# Design review: a minibinder against KhpA

The target is the RNA-binding protein KhpA from Candidatus Coatesbacteria.

Target sequence: MITEYQTNEESKLEEMVKYIVSRVVDHPEMVMVQIDNENDIIHVTLEVDKNDLGKVIGRSGTTAWALRTLIQAVAMKLGKRASFKIVE

Starting binder sequence: REEEEEEVELRLLLVRRRARALGISRRSRPFILSIAYDLLSDADSEERREVYPALYLLFLEIARRRD

Predicted structure:
Amino acid sequence: MITEYQTNEESKLEEMVKYIVSRVVDHPEMVMVQIDNENDIIHVTLEVDKNDLGKVIGRSGTTAWALRTLIQAVAMKLGKRASFKIVE
Amino acid sequence: REEEEEEVELRLLLVRRRARALGISRRSRPFILSIAYDLLSDADSEERREVYPALYLLFLEIARRRD
């Protein structure tokens, strides 16, 4: 069973991702971020309106790379690795 | 070691000035800078090298889409 419990640092990660993505997309009301914290890996799943997928990926994937880089930095502070997935 | 801390502070100042020049709103700047400070103050030198460019690119994307 996946636990509903999240730490304060995981809540800050969710807030960071949601804030940044909401400022990048045309439909911020459709932005959903899910954090699933497992033993060694934090799984971050991002959902956006389908018309905003290109905006969160960016030219040559640069926006997605930047998001992944920040997520990994936060996970490192927790002693974990990060998985970042954009739902298509 | 003090020079590295001064460099981080100078880079955070540049992030602040660039956000202003890009037209990122005055209300949005403190939250973005707080995130930048938290990530850069605790990161080792290698992580800082990647975190800074990632933040810069996201600031550019935010500024570009505000209009």

All structures and binding outcomes here are predictions from modeled target–binder complexes, not measurements.

## Step 1: D38L/I62W

Modeling D38L/I62W suggests poorer binding than the starting design, which remains the reference, the best design so far. The swaps remove a charge from binder helix 2 and add a bulky ring to helix 3. Neither design docks convincingly, so contacts cannot explain the loss.

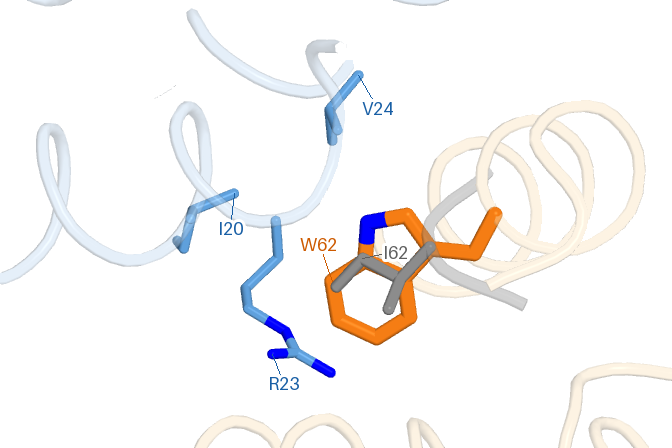
Binder swap I62W, with the old side chain in gray, the new one in orange, and target residues I20, R23 and V24 in blue. Only one of the repeated predictions is pictured each time, with dashes for its possible hydrogen bonds; some don't hold up in repeat predictions, and the text doesn't count them.

## Step 2: F31Y

The F31Y variant is expected to bind about as well as the reference. The swap adds a hydroxyl to an aromatic ring on helix 2, but the binder's placement stays uncertain. It is not kept.

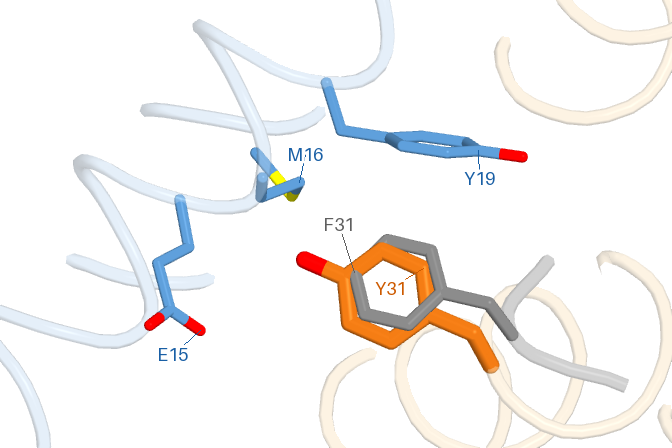
F31Y with target residues E15, M16 and Y19.

## Step 3: F31M/R65W

Predicted binding, given F31M/R65W, drops. Helix 2 loses an aromatic ring, and helix 3 gains one in place of a positive charge. With no reliable complex to inspect, the cause is unclear, and the starting design stands.

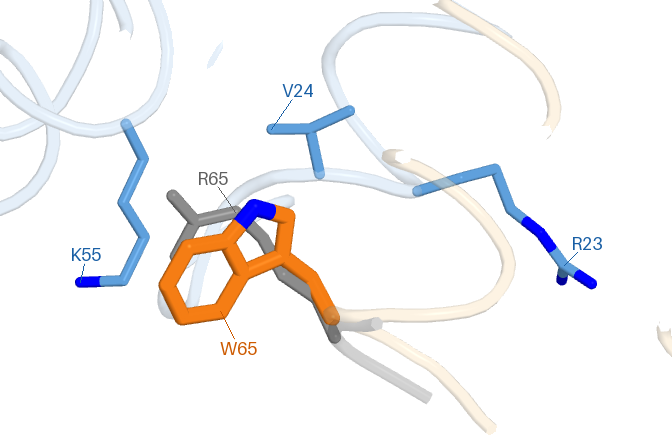
R65W with target residues R23, V24 and K55.

## Step 4: F31Y/V51I

Applied to this binder, F31Y/V51I is predicted to benefit binding, and the variant becomes the reference. A well-defined complex appears: binder Y31 on helix 2 rests against target Y19, and binder I51 on helix 3 meets target A73. Since F31Y alone is neutral, V51I seems to make the difference, by itself or together with the tyrosine. Isoleucine's extra carbon may fill the space above the small alanine.

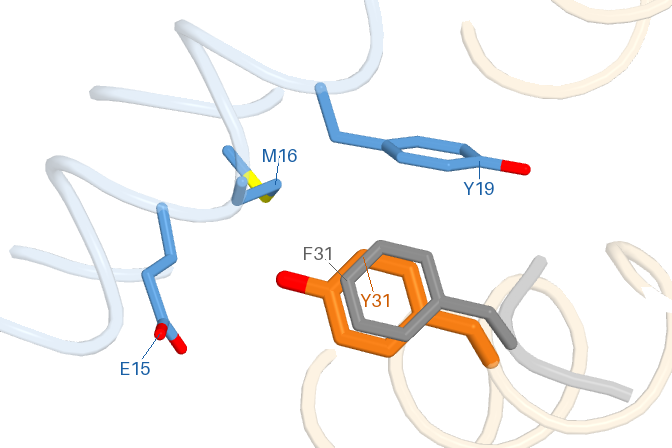
F31Y beside target residues E15, M16 and Y19.

## Step 5: L58Q/R65K

The computed affinity of L58Q/R65K comes out far behind the reference, and both swaps are dropped. Beforehand, binder L58 sits among target I20, A66, L67 and L70. Binder R65, also on helix 3, hydrogen-bonds to the target backbone at V24 and V25 and forms a salt bridge with D26. Afterward, the binder has no dependable placement. Burying a polar glutamine is plausibly costly, and lysine may not reproduce arginine's hydrogen bonds, but the effects cannot be separated.

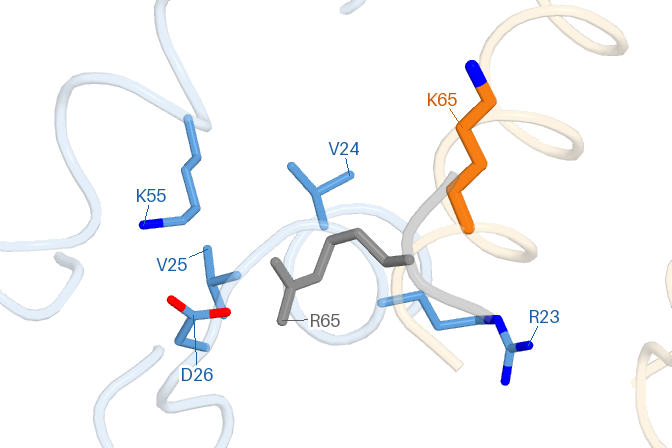
R65K with target residues R23, V24, V25, D26 and K55.

## Step 6: I32L

Modeling I32L suggests better binding, and the swap is carried forward. On helix 2, isoleucine only grazes target Y19, whereas leucine settles against it. Neighboring binder Y31 also gains contact with target E15. Moving the side chain's branch point outward probably improves the fit around the target's ring.

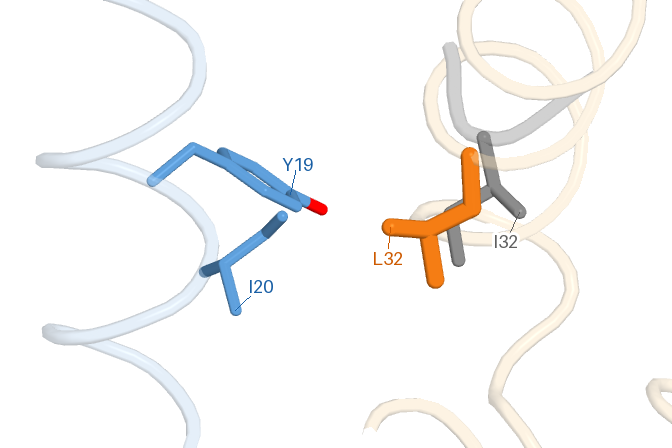
I32L with target residues Y19 and I20.

## Step 7: L39E/L57I

The L39E/L57I variant is expected to bind more weakly than the reference and is set aside. Binder L39 on helix 2 covers target L70, A73 and V74. Glutamate retains only L70 of these, while adding a salt bridge to K77. On helix 3, position 57 shifts from target T62, T63 and A66 to W65 and A66, and binder A54 loses target L70. The new charge pair apparently cannot repay the lost packing, though either swap could be responsible.

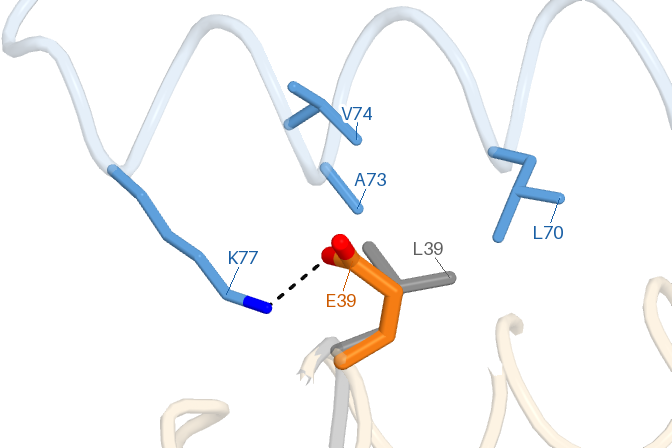
L39E with target residues L70, A73, V74 and K77.

## Step 8: A43F

Modeled binding, given A43F, falls, so alanine stays. This binder loop residue has no lasting contact with the target, while phenylalanine reaches target A73, M76 and K77. The added contacts do not explain the decline; perhaps accommodating the ring strains the loop.

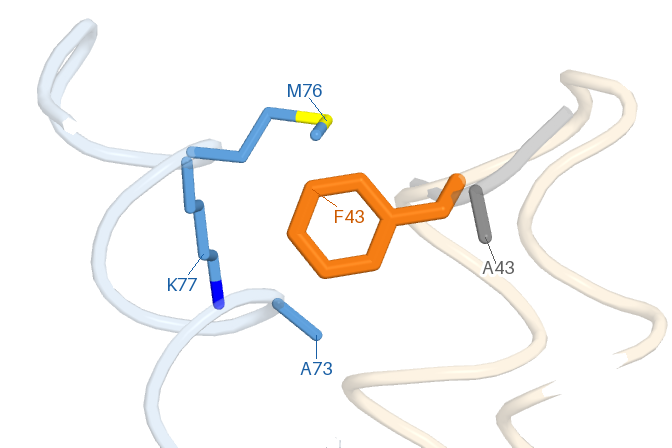
A43F with target residues A73, M76 and K77.

## Step 9: S28D/E50K

Applied to the reference, S28D/E50K is predicted to help binding, and both swaps are kept. Binder S28 on helix 2 hydrogen-bonds to target Y19 and R23. Aspartate preserves the bond to Y19 and forms a salt bridge with R23. Position 50 on helix 3 only brushes target W65 and T69, before and after. The salt bridge is the more visible explanation, but neither swap is tested alone.

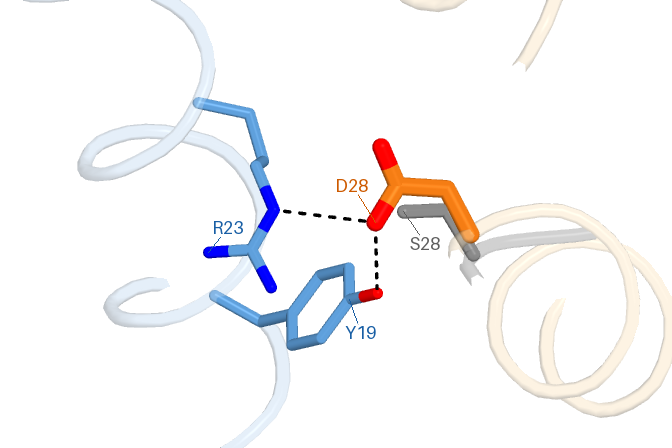
S28D with target residues Y19 and R23.

## Step 10: L58I

The predicted affinity of L58I comes out about even with the reference, which keeps its leucine. Isoleucine holds on to target I20, A66 and L67 but loses L70. This nonpolar patch appears to tolerate either branching pattern.

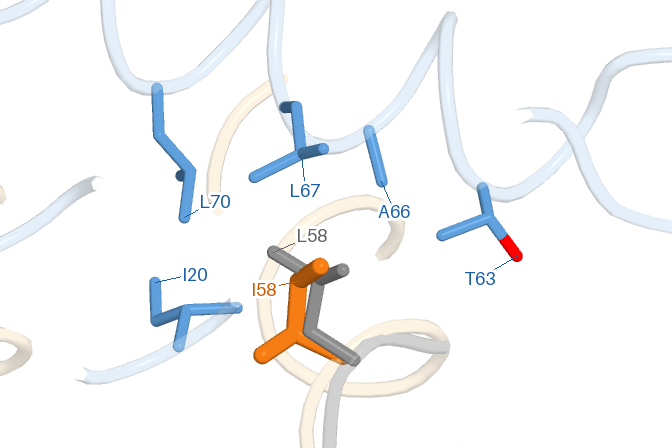
L58I with target residues I20, T63, A66, L67 and L70.

## Step 11: R65Q

Modeling R65Q suggests essentially unchanged binding, and the swap is not adopted here. Binder R65 lies against target V24 and K55, bonds to the V24 backbone and pairs with D26. Glutamine instead lies against target R23 and V24 and hydrogen-bonds to D26 and the V25 backbone. Binder E61 also gains contact with V24. One polar network seems to substitute for the other.

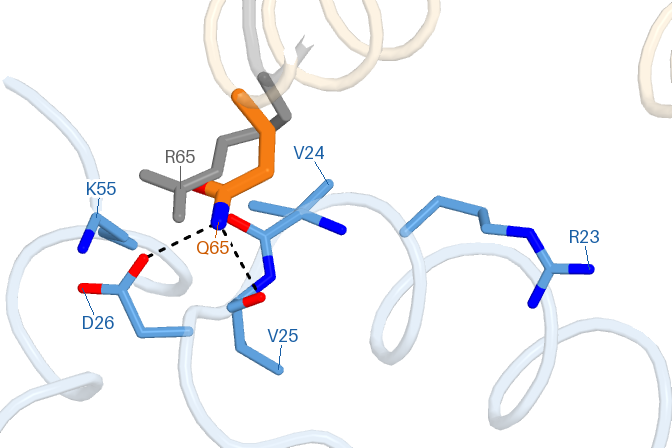
R65Q with target residues R23, V24, V25, D26 and K55.

## Step 12: I62K

The I62K variant is expected to bind far more weakly than the reference and is discarded. Binder I62 on helix 3 leans on target R23; with lysine there, no trustworthy docking remains. A likely reason is that a nonpolar contact gives way to a positive charge beside the positive arginine.

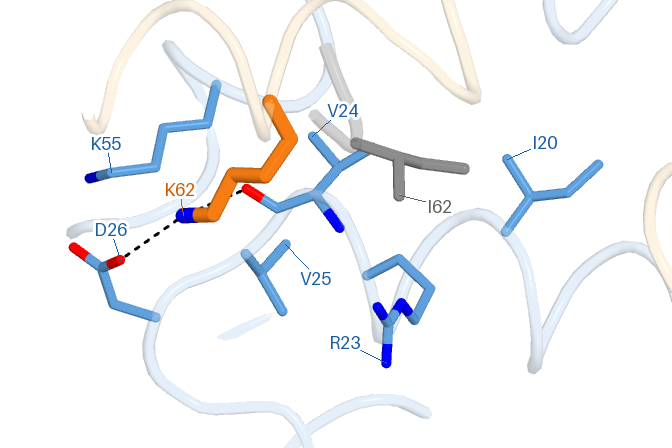
I62K with target residues I20, R23, V24, V25, D26 and K55.

## Step 13: P53K

Computed binding, given P53K, rises, making this the new reference. Both side chains touch target W65, and binder A54 loses its contact with that ring, so contacts do not account for the gain. Removing proline, which interrupts backbone hydrogen bonding, may stabilize helix 3.

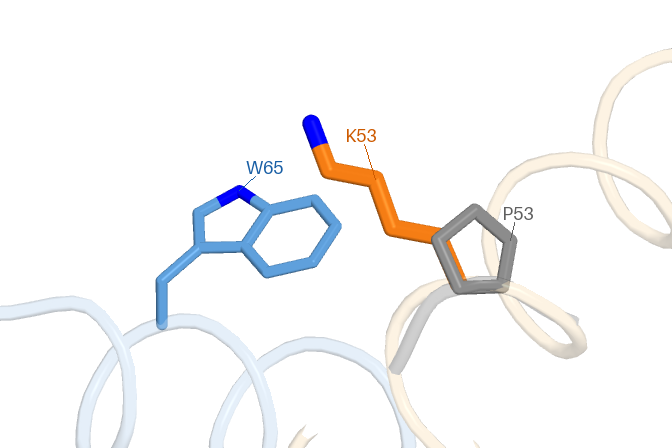
P53K with target residue W65.

## Step 14: L39I

Applied to this binder, L39I is predicted to harm binding, so leucine stays. Isoleucine still meets target L70 and V74 but no longer reaches A73. Glutamate at this position also loses A73, which suggests that leucine's ability to span the whole patch matters.

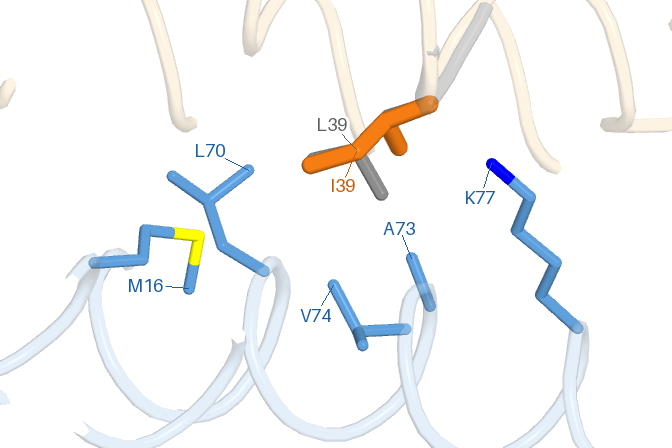
L39I with target residues M16, L70, A73, V74 and K77.

## Step 15: E4D/R27E/R65Q

The modeled affinity of E4D/R27E/R65Q comes out ahead of the reference, and all three swaps are kept. Position 4 on helix 1 has no stable target contact either way. Binder loop residue R27 sits near the like-charged target R23, while its replacement lightly touches target Y19. Binder R65 similarly sits near target K55. Glutamine removes that pairing of like charges, trades the D26 salt bridge for a hydrogen bond, and bonds to the backbone of V25 instead of V24.

Reduced repulsion is a plausible explanation. R65Q alone is neutral on an earlier reference, so the gain may depend on R27E, E4D or the combination.

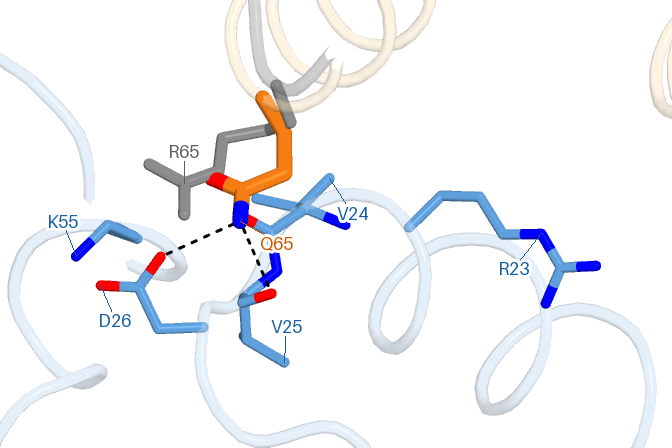
R65Q beside target residues R23, V24, V25, D26 and K55.

## Step 16: R26E/L39I/S41A

Modeling R26E/L39I/S41A suggests poorer binding, and the reference stands. Binder positions 26, in a loop, and 41, on helix 2, make no persistent target contact before or after. I39 keeps target V74 but loses L70 and A73, while binder K50 gains target T69. The decline is consistent with L39I alone, although the other swaps may contribute.

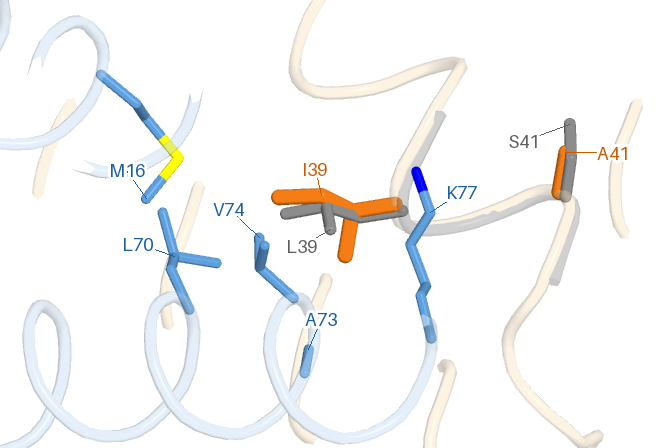
L39I and S41A with target residues M16, L70, A73, V74 and K77.

## The resulting design

The best design carries E4D/R27E/S28D/F31Y/I32L/E50K/V51I/P53K/R65Q. It is predicted to bind far better than the start, with a confidently modeled interface.

Final binder sequence: REEDEEEVELRLLLVRRRARALGISREDRPYLLSIAYDLLSDADSEERRKIYKALYLLFLEIARQRD

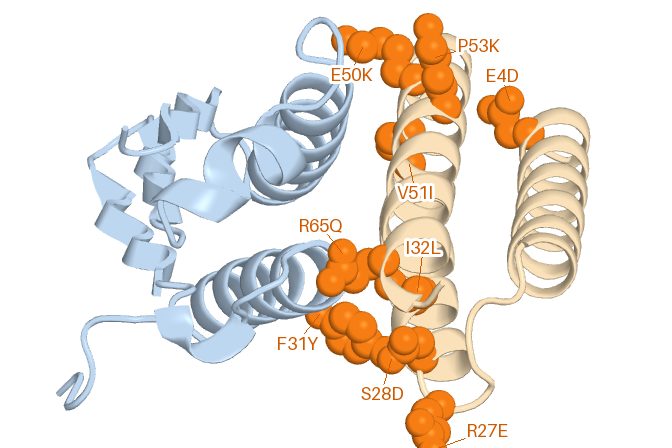
The whole final complex, with the target in pale blue, the binder in pale orange and side chains that differ from the start as orange spheres.

## What KhpA wants from a binder

The predictions favor a nonpolar center supplied by binder helices 2 and 3. Leucine at 39 spans target L70, A73 and V74, and isoleucine at 51 meets A73. Leucine or isoleucine at 58 fits against target I20, A66 and L67. Binder I35, A54, L55 and L57 extend this surface, though none is tested alone.

Around target Y19, the favored design places leucine at 32, tyrosine at 31 and aspartate at 28, which also pairs with target R23. Nearby, isoleucine suits position 62, and either glutamine or arginine at 65 can bond to the target's V24–D26 stretch. At the other edge, binder D42 pairs with target K77. Within helix 3, lysine is preferred to proline at 53.

The predictions argue against lysine at 62, isoleucine at 39 and phenylalanine at 43. Less directly, combined swaps caution against polar residues at 39 or 58 and a positive charge at 27, near target R23. Overall, they favor matching shape and charge over simply adding contacts.